Researcher: The target is a tetrapyrrole biosynthesis glutamyl-tRNA reductase dimerisation domain-containing protein from Planctomycetota.

Target sequence: MAKRSSYQQRVIRNYYRNQDTIMLQRLGDLVTDLYLAEGKPRARLWQRVAGALEKLKVPKKQVEHLVASDNPTLVANLLKQLLSEQ

Starting nanobody, numbered sequentially along its chain: QVQLQESGGGLVQPGGSLRLSCAASGFNSPKTLESWVRQAPGEGREWVSVIRLKDGATYYVDSVKGRFTIARDNVKNTLYLLMDSLKSDDTAVYYCAKLTFDLRRGYGEYWGQGTQVTVSS

Modeller: Every structure and every effect on binding here is computed, not measured.

Researcher: Would L99K/F101D in the binder help or hurt the interaction?

Modeller: Hurt badly, the prediction says. In the starting design, our first reference, L99 rests on target Y35 and F101 on target Q25, G28 and L79. The mutant has no reliable pose, plausibly because burying charges in this largely nonpolar patch is costly.

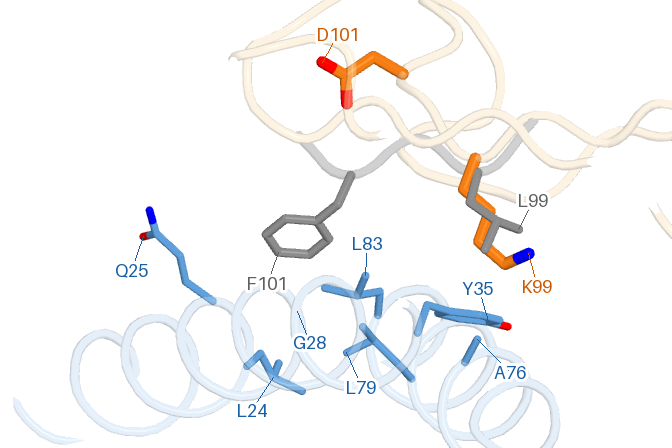
L99K/F101D laid onto the reference pose near target G28, Y35 and L79, with old side chains gray, new ones orange and target residues blue. Throughout, dashed lines are the polar contacts of just the one model drawn; the description keeps to bonds found in a majority of the models.

Researcher: R52N/E109S: good idea or bad idea for binding?

Modeller: Bad idea; predicted binding drops sharply. Binder R52 forms a salt bridge with target D33 and lies against L36, while binder E109 only grazes target N77. The new contacts are uncertain, but short, neutral asparagine cannot replace that bridge.

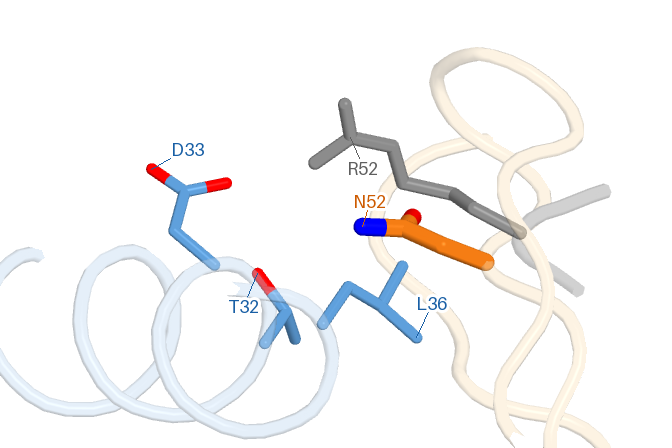
R52N beside target T32, D33 and L36.

Researcher: With K31D/R52K/Y59M, is binding tightened or loosened?

Modeller: Greatly loosened in the model, with no dependable placement. Binder K31 pairs with target D29, which aspartate would probably repel. The other swaps alter the partner of target D33 and remove a ring from target L36 and E38, so blame may be shared.

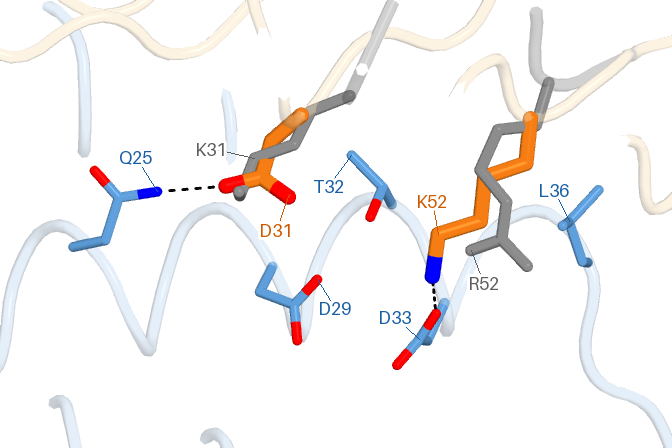
K31D and R52K near target D29, D33 and L36.

Researcher: Is K31Y/A57R/Y107F better, worse or a tie?

Modeller: Far worse, as computed, and the pose is unresolved. The binder loses the charge facing target D29, gains bulk where A57 skims target L36, and drops the hydroxyl from the ring on target A76 and K80.

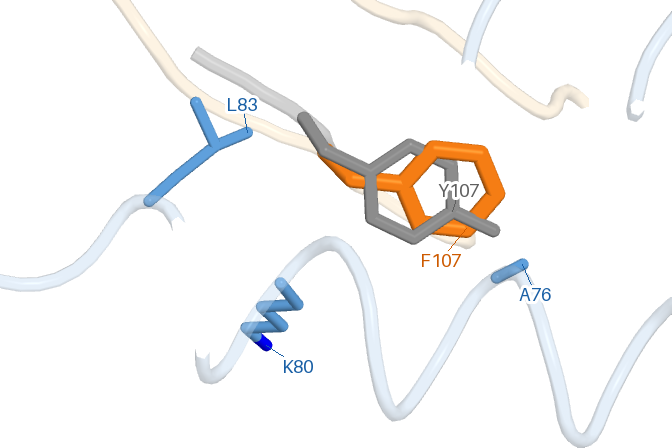
Y107F beside target A76, K80 and L83.

Researcher: Would T58E/E109T help or hurt?

Modeller: Neither, really; predicted binding holds about steady, and the reference stays. Binder position 58 still grazes target L36, while 109 loses its faint touch on target N77, suggesting both are peripheral. Binder W47 gains packing against target T73, and binder F101 leaves target L79.

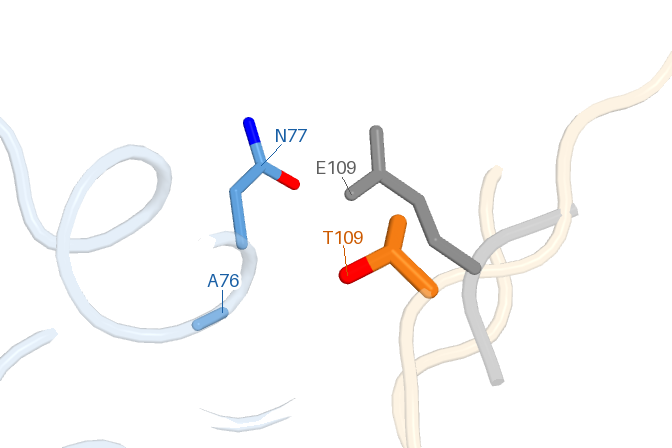
E109T near target A76 and N77.

Researcher: Is L33W/L103F a good or bad idea?

Modeller: Bad; expected affinity falls steeply. Binder L33 sits against target T32 and Y35, and binder L103 against target T21. Bigger rings may not fit, though without a trustworthy pose that is a guess.

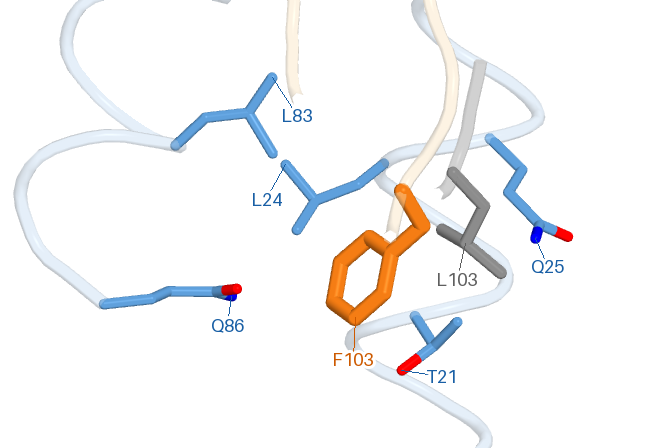
L103F near target T21, L24, Q25 and L83.

Researcher: Does K31Y/R52S tighten or loosen binding?

Modeller: Loosens it a lot, by the look of the prediction. Both swaps remove positive charges that pair with target D29 and D33, which may be why no clear pose emerges.

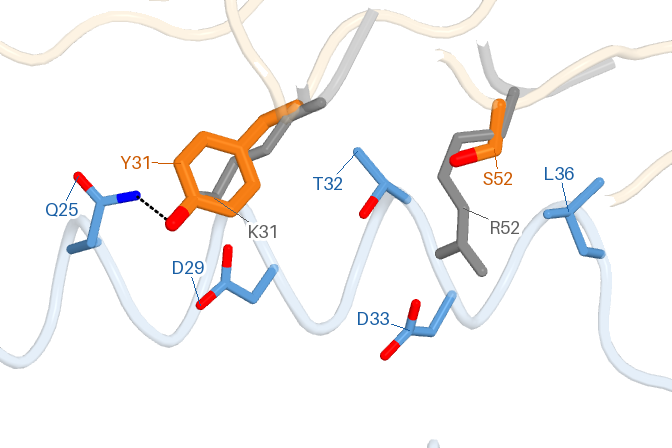
K31Y/R52S beside target D29, T32 and D33.

Researcher: How would you tag V50D/Y59I: better, worse or tie?

Modeller: Much worse in the calculation, with uncertain placement. Binder V50 and Y59 both cover target L36, and Y59 also meets target E38. Aspartate probably suits that greasy leucine poorly, and isoleucine lacks the ring's reach.

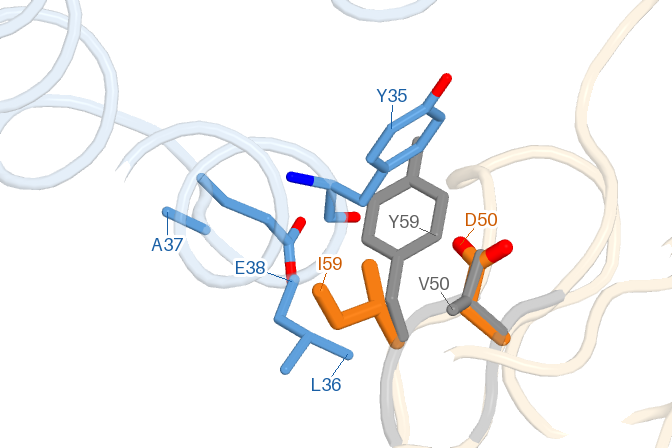
V50D/Y59I laid onto the reference pose near target Y35, L36 and E38.

Researcher: Would R52L/A57G/Y107R help or hurt?

Modeller: Hurt severely, by prediction, leaving no credible pose. Leucine cannot bridge to target D33, glycine gives up a light touch on target L36, and arginine may be repelled by target K80.

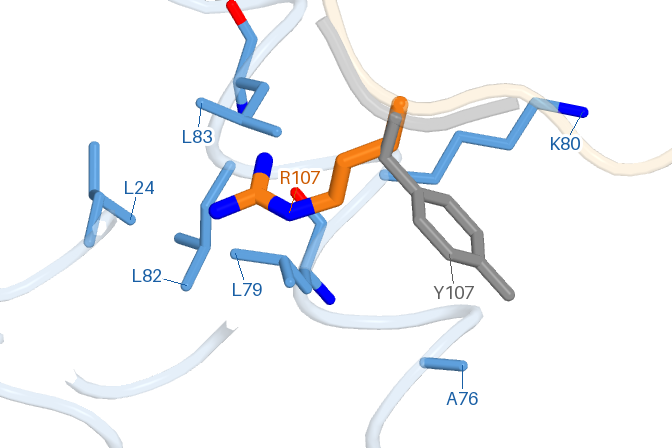
Y107R laid onto the reference pose near target A76, L79 and K80.

Researcher: K31I/Y107F: good idea or bad?

Modeller: Bad; modelled binding drops. Isoleucine cannot keep the salt bridge to target D29, while phenylalanine retains a ring that could meet target A76 and K80. The pose is too uncertain to separate their effects.

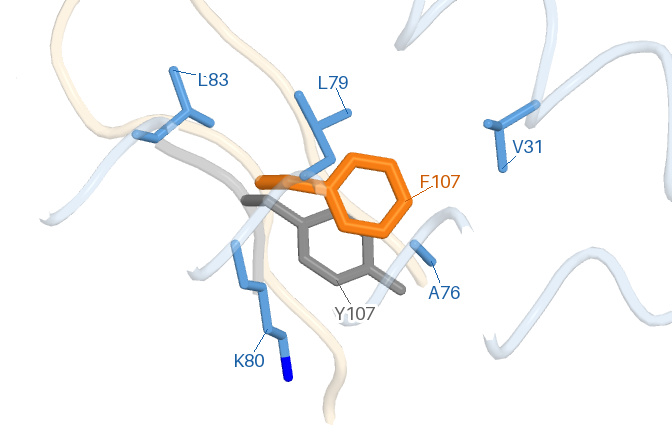
Y107F near target V31, A76, L79 and K80.

Researcher: With K31R/L103I, is binding tightened or loosened?

Modeller: Greatly tightened, the model predicts, and this becomes the reference. Binder R31 keeps the bridge to target D29 and adds contact with Q25. Where binder L103 meets only target T21, I103 nestles against target L24, Q25, L79 and L83.

The backbones of binder F101 and I103 now hydrogen-bond to target Q25, binder Y107 bonds to the backbone of target A76, and binder R104 reaches target T21. CDR3 seems better seated, though neither swap earns the credit alone.

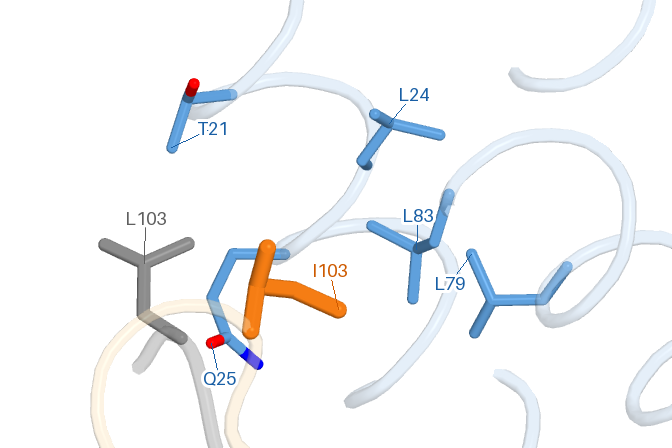
L103I among target T21, L24, Q25, L79 and L83.

Researcher: Better, worse or tie for R31Q/R52I/F101N?

Modeller: Far worse, as predicted, with no settled pose. The charges facing target D29 and D33 vanish, and a small polar group replaces the ring on target G28, V31 and A76.

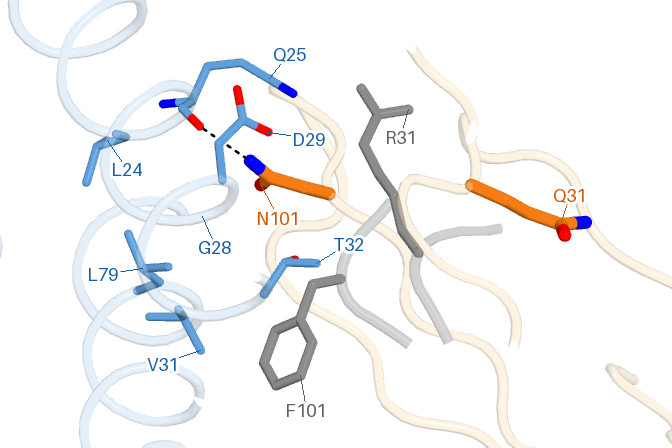
R31Q and F101N near target Q25, G28, D29 and V31.

Researcher: Would R31N/Y107F help or hurt?

Modeller: Hurt a great deal in the model. Binder N31 touches target T32 and hydrogen-bonds to D29, probably a poor substitute for the salt bridge. Binder F107 loses tyrosine's hydrogen bonding and shifts from target K80 and L83 toward V31 and A76. Binder F101 also loses its backbone bond to target Q25.

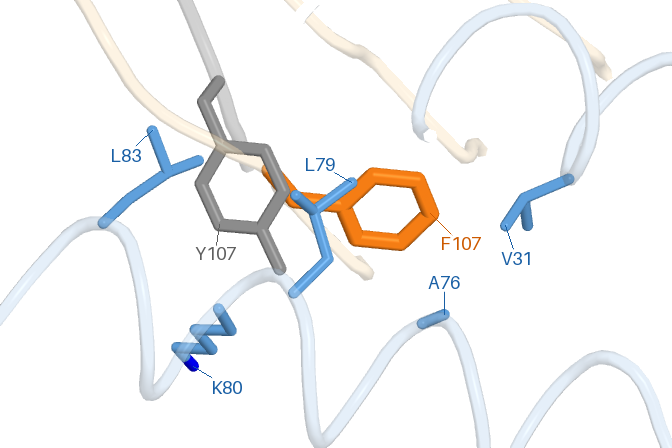
Y107F beside target V31, A76, L79 and L83.

Researcher: V50W/E109S: good or bad for binding?

Modeller: Good; predicted affinity rises, and both swaps enter the reference. Binder position 50 trades target L36 for Y35, which binder W47 releases, and S109 has no stable partner. Ring against ring may help, but the swaps' contributions aren't separated.

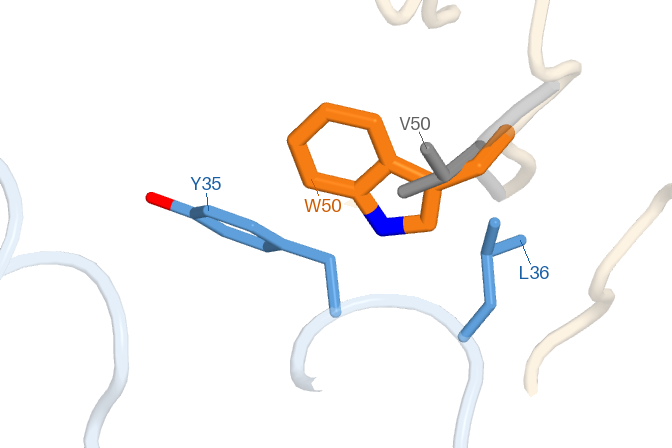
V50W beside target Y35 and L36.

Researcher: Does R31I/W50V/I103L tighten or loosen things?

Modeller: It sharply loosens computed binding, and the placement becomes unreliable. The mutant removes the charge facing target D29 and the tryptophan on target Y35, and reshapes the side chain against target L24, Q25 and L83.

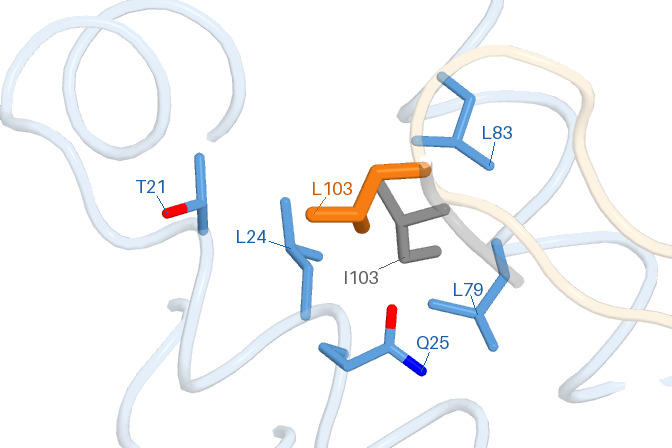
I103L near target L24, Q25 and L83.

Researcher: Is W50K/D102N better, worse or a tie?

Modeller: Much worse by prediction, with no convincing pose. Binder D102 only brushes target Q25, whereas binder W50 lies on target Y35. Lysine there, like aspartate earlier, may put charge where a nonpolar group belongs.

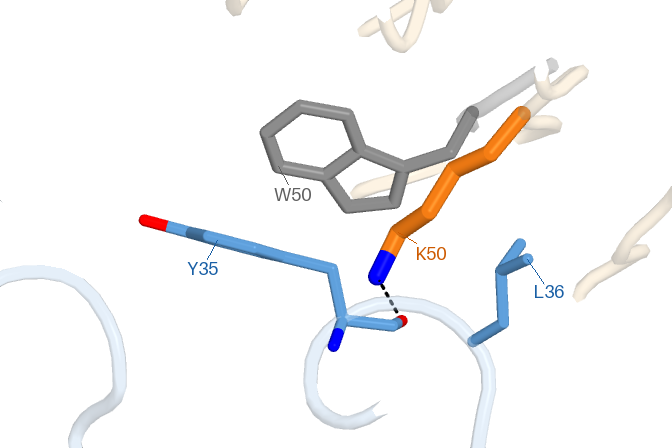
W50K beside target Y35 and L36.

Researcher: Would L99Y/F101T/R104G help or hurt?

Modeller: Hurt heavily, as modelled. Binder Y99 keeps target Y35 and adds V31 and A76, while binder G104 loses a marginal touch on target Q25. Binder T101 bonds to the backbone of target G28 but no longer reaches V31 or Y35. The additions apparently don't make up for the missing ring at 101.

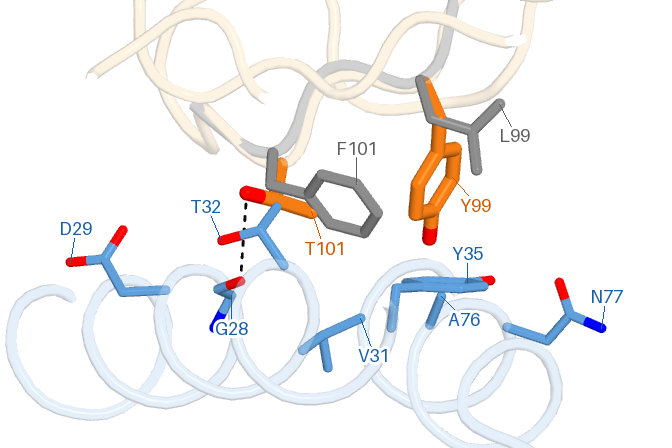
L99Y and F101T near target G28, V31, T32 and Y35.

Researcher: L99M/D102N/Y107S: good idea or bad?

Modeller: Bad; predicted binding plunges. Binder M99 still meets target Y35, and binder N102 stays marginal. Binder S107 keeps only target K80, letting go of A76, L79 and L83, while binder F101 loses its bond to target Q25. Lost hydrophobic cover is a likely cause.

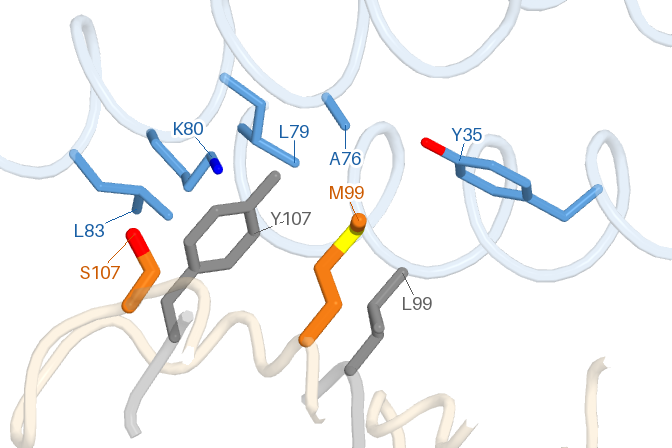
L99M and Y107S near target Y35, L79, K80 and L83.

Researcher: With W50V/R105L/Y107F, is binding tightened or loosened?

Modeller: Tightened, by the look of the model, making this the reference. Binder V50 returns to target L36, binder W47 regains target Y35, and binder R52 adds a hydrogen bond to target T32. Binder F107 gives up the bond to target A76 but adds L24 to L79, K80 and L83, a mostly nonpolar patch that should suit it. Binder position 105 has no lasting contact either way, so contacts don't explain any part it plays.

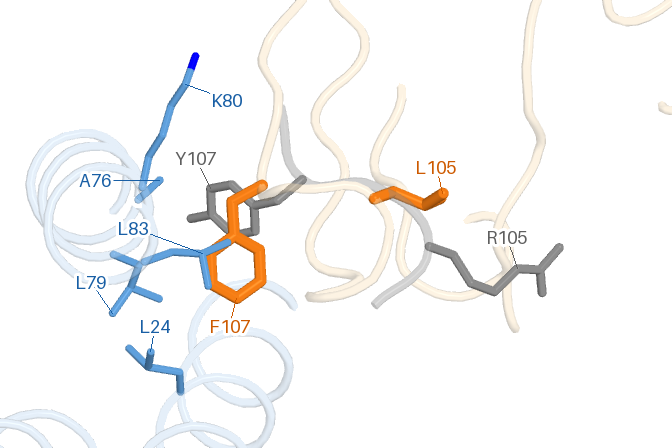
R105L and Y107F with target L24, L79, K80 and L83.

Researcher: Which design is best overall?

Modeller: The one carrying K31R/L103I/R105L/Y107F/E109S. It has a confidently modelled interface and is predicted to bind far better than the start.

Its sequence: QVQLQESGGGLVQPGGSLRLSCAASGFNSPRTLESWVRQAPGEGREWVSVIRLKDGATYYVDSVKGRFTIARDNVKNTLYLLMDSLKSDDTAVYYCAKLTFDIRLGFGSYWGQGTQVTVSS

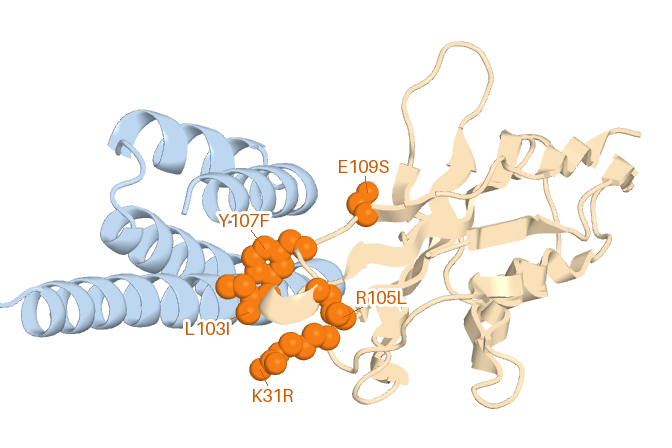
The whole final complex, with the target pale blue, the binder pale orange and side chains that differ from the start as orange spheres.

Researcher: What does this target want from a binder?

Modeller: The predictions favor positive charges facing target D29 and D33, with arginine at binder 31 and 52 in the best design. They also favor hydrophobic CDR3 side chains across the target's helices: a ring at binder 101 over target G28 and V31, isoleucine at binder 103 by target L24 and L83, and a ring at binder 107 over target L79 and L83, with the loop's backbone bonded to target Q25. The hydroxyl at 107 looks dispensable, since Y107F loses only in mutants that also remove the charge at 31.

Binder L33, W47, V50, Y59 and L99 cover target Y35 and L36, and position 50 accepts valine or tryptophan. Binder 58 and 109 seem tolerant.

The predictions argue against neutralising 31 or 52, putting charge at 50, 99 or 101, and shrinking the rings at 101 or 107. Because every mutant combines swaps, each of these preferences remains an inference.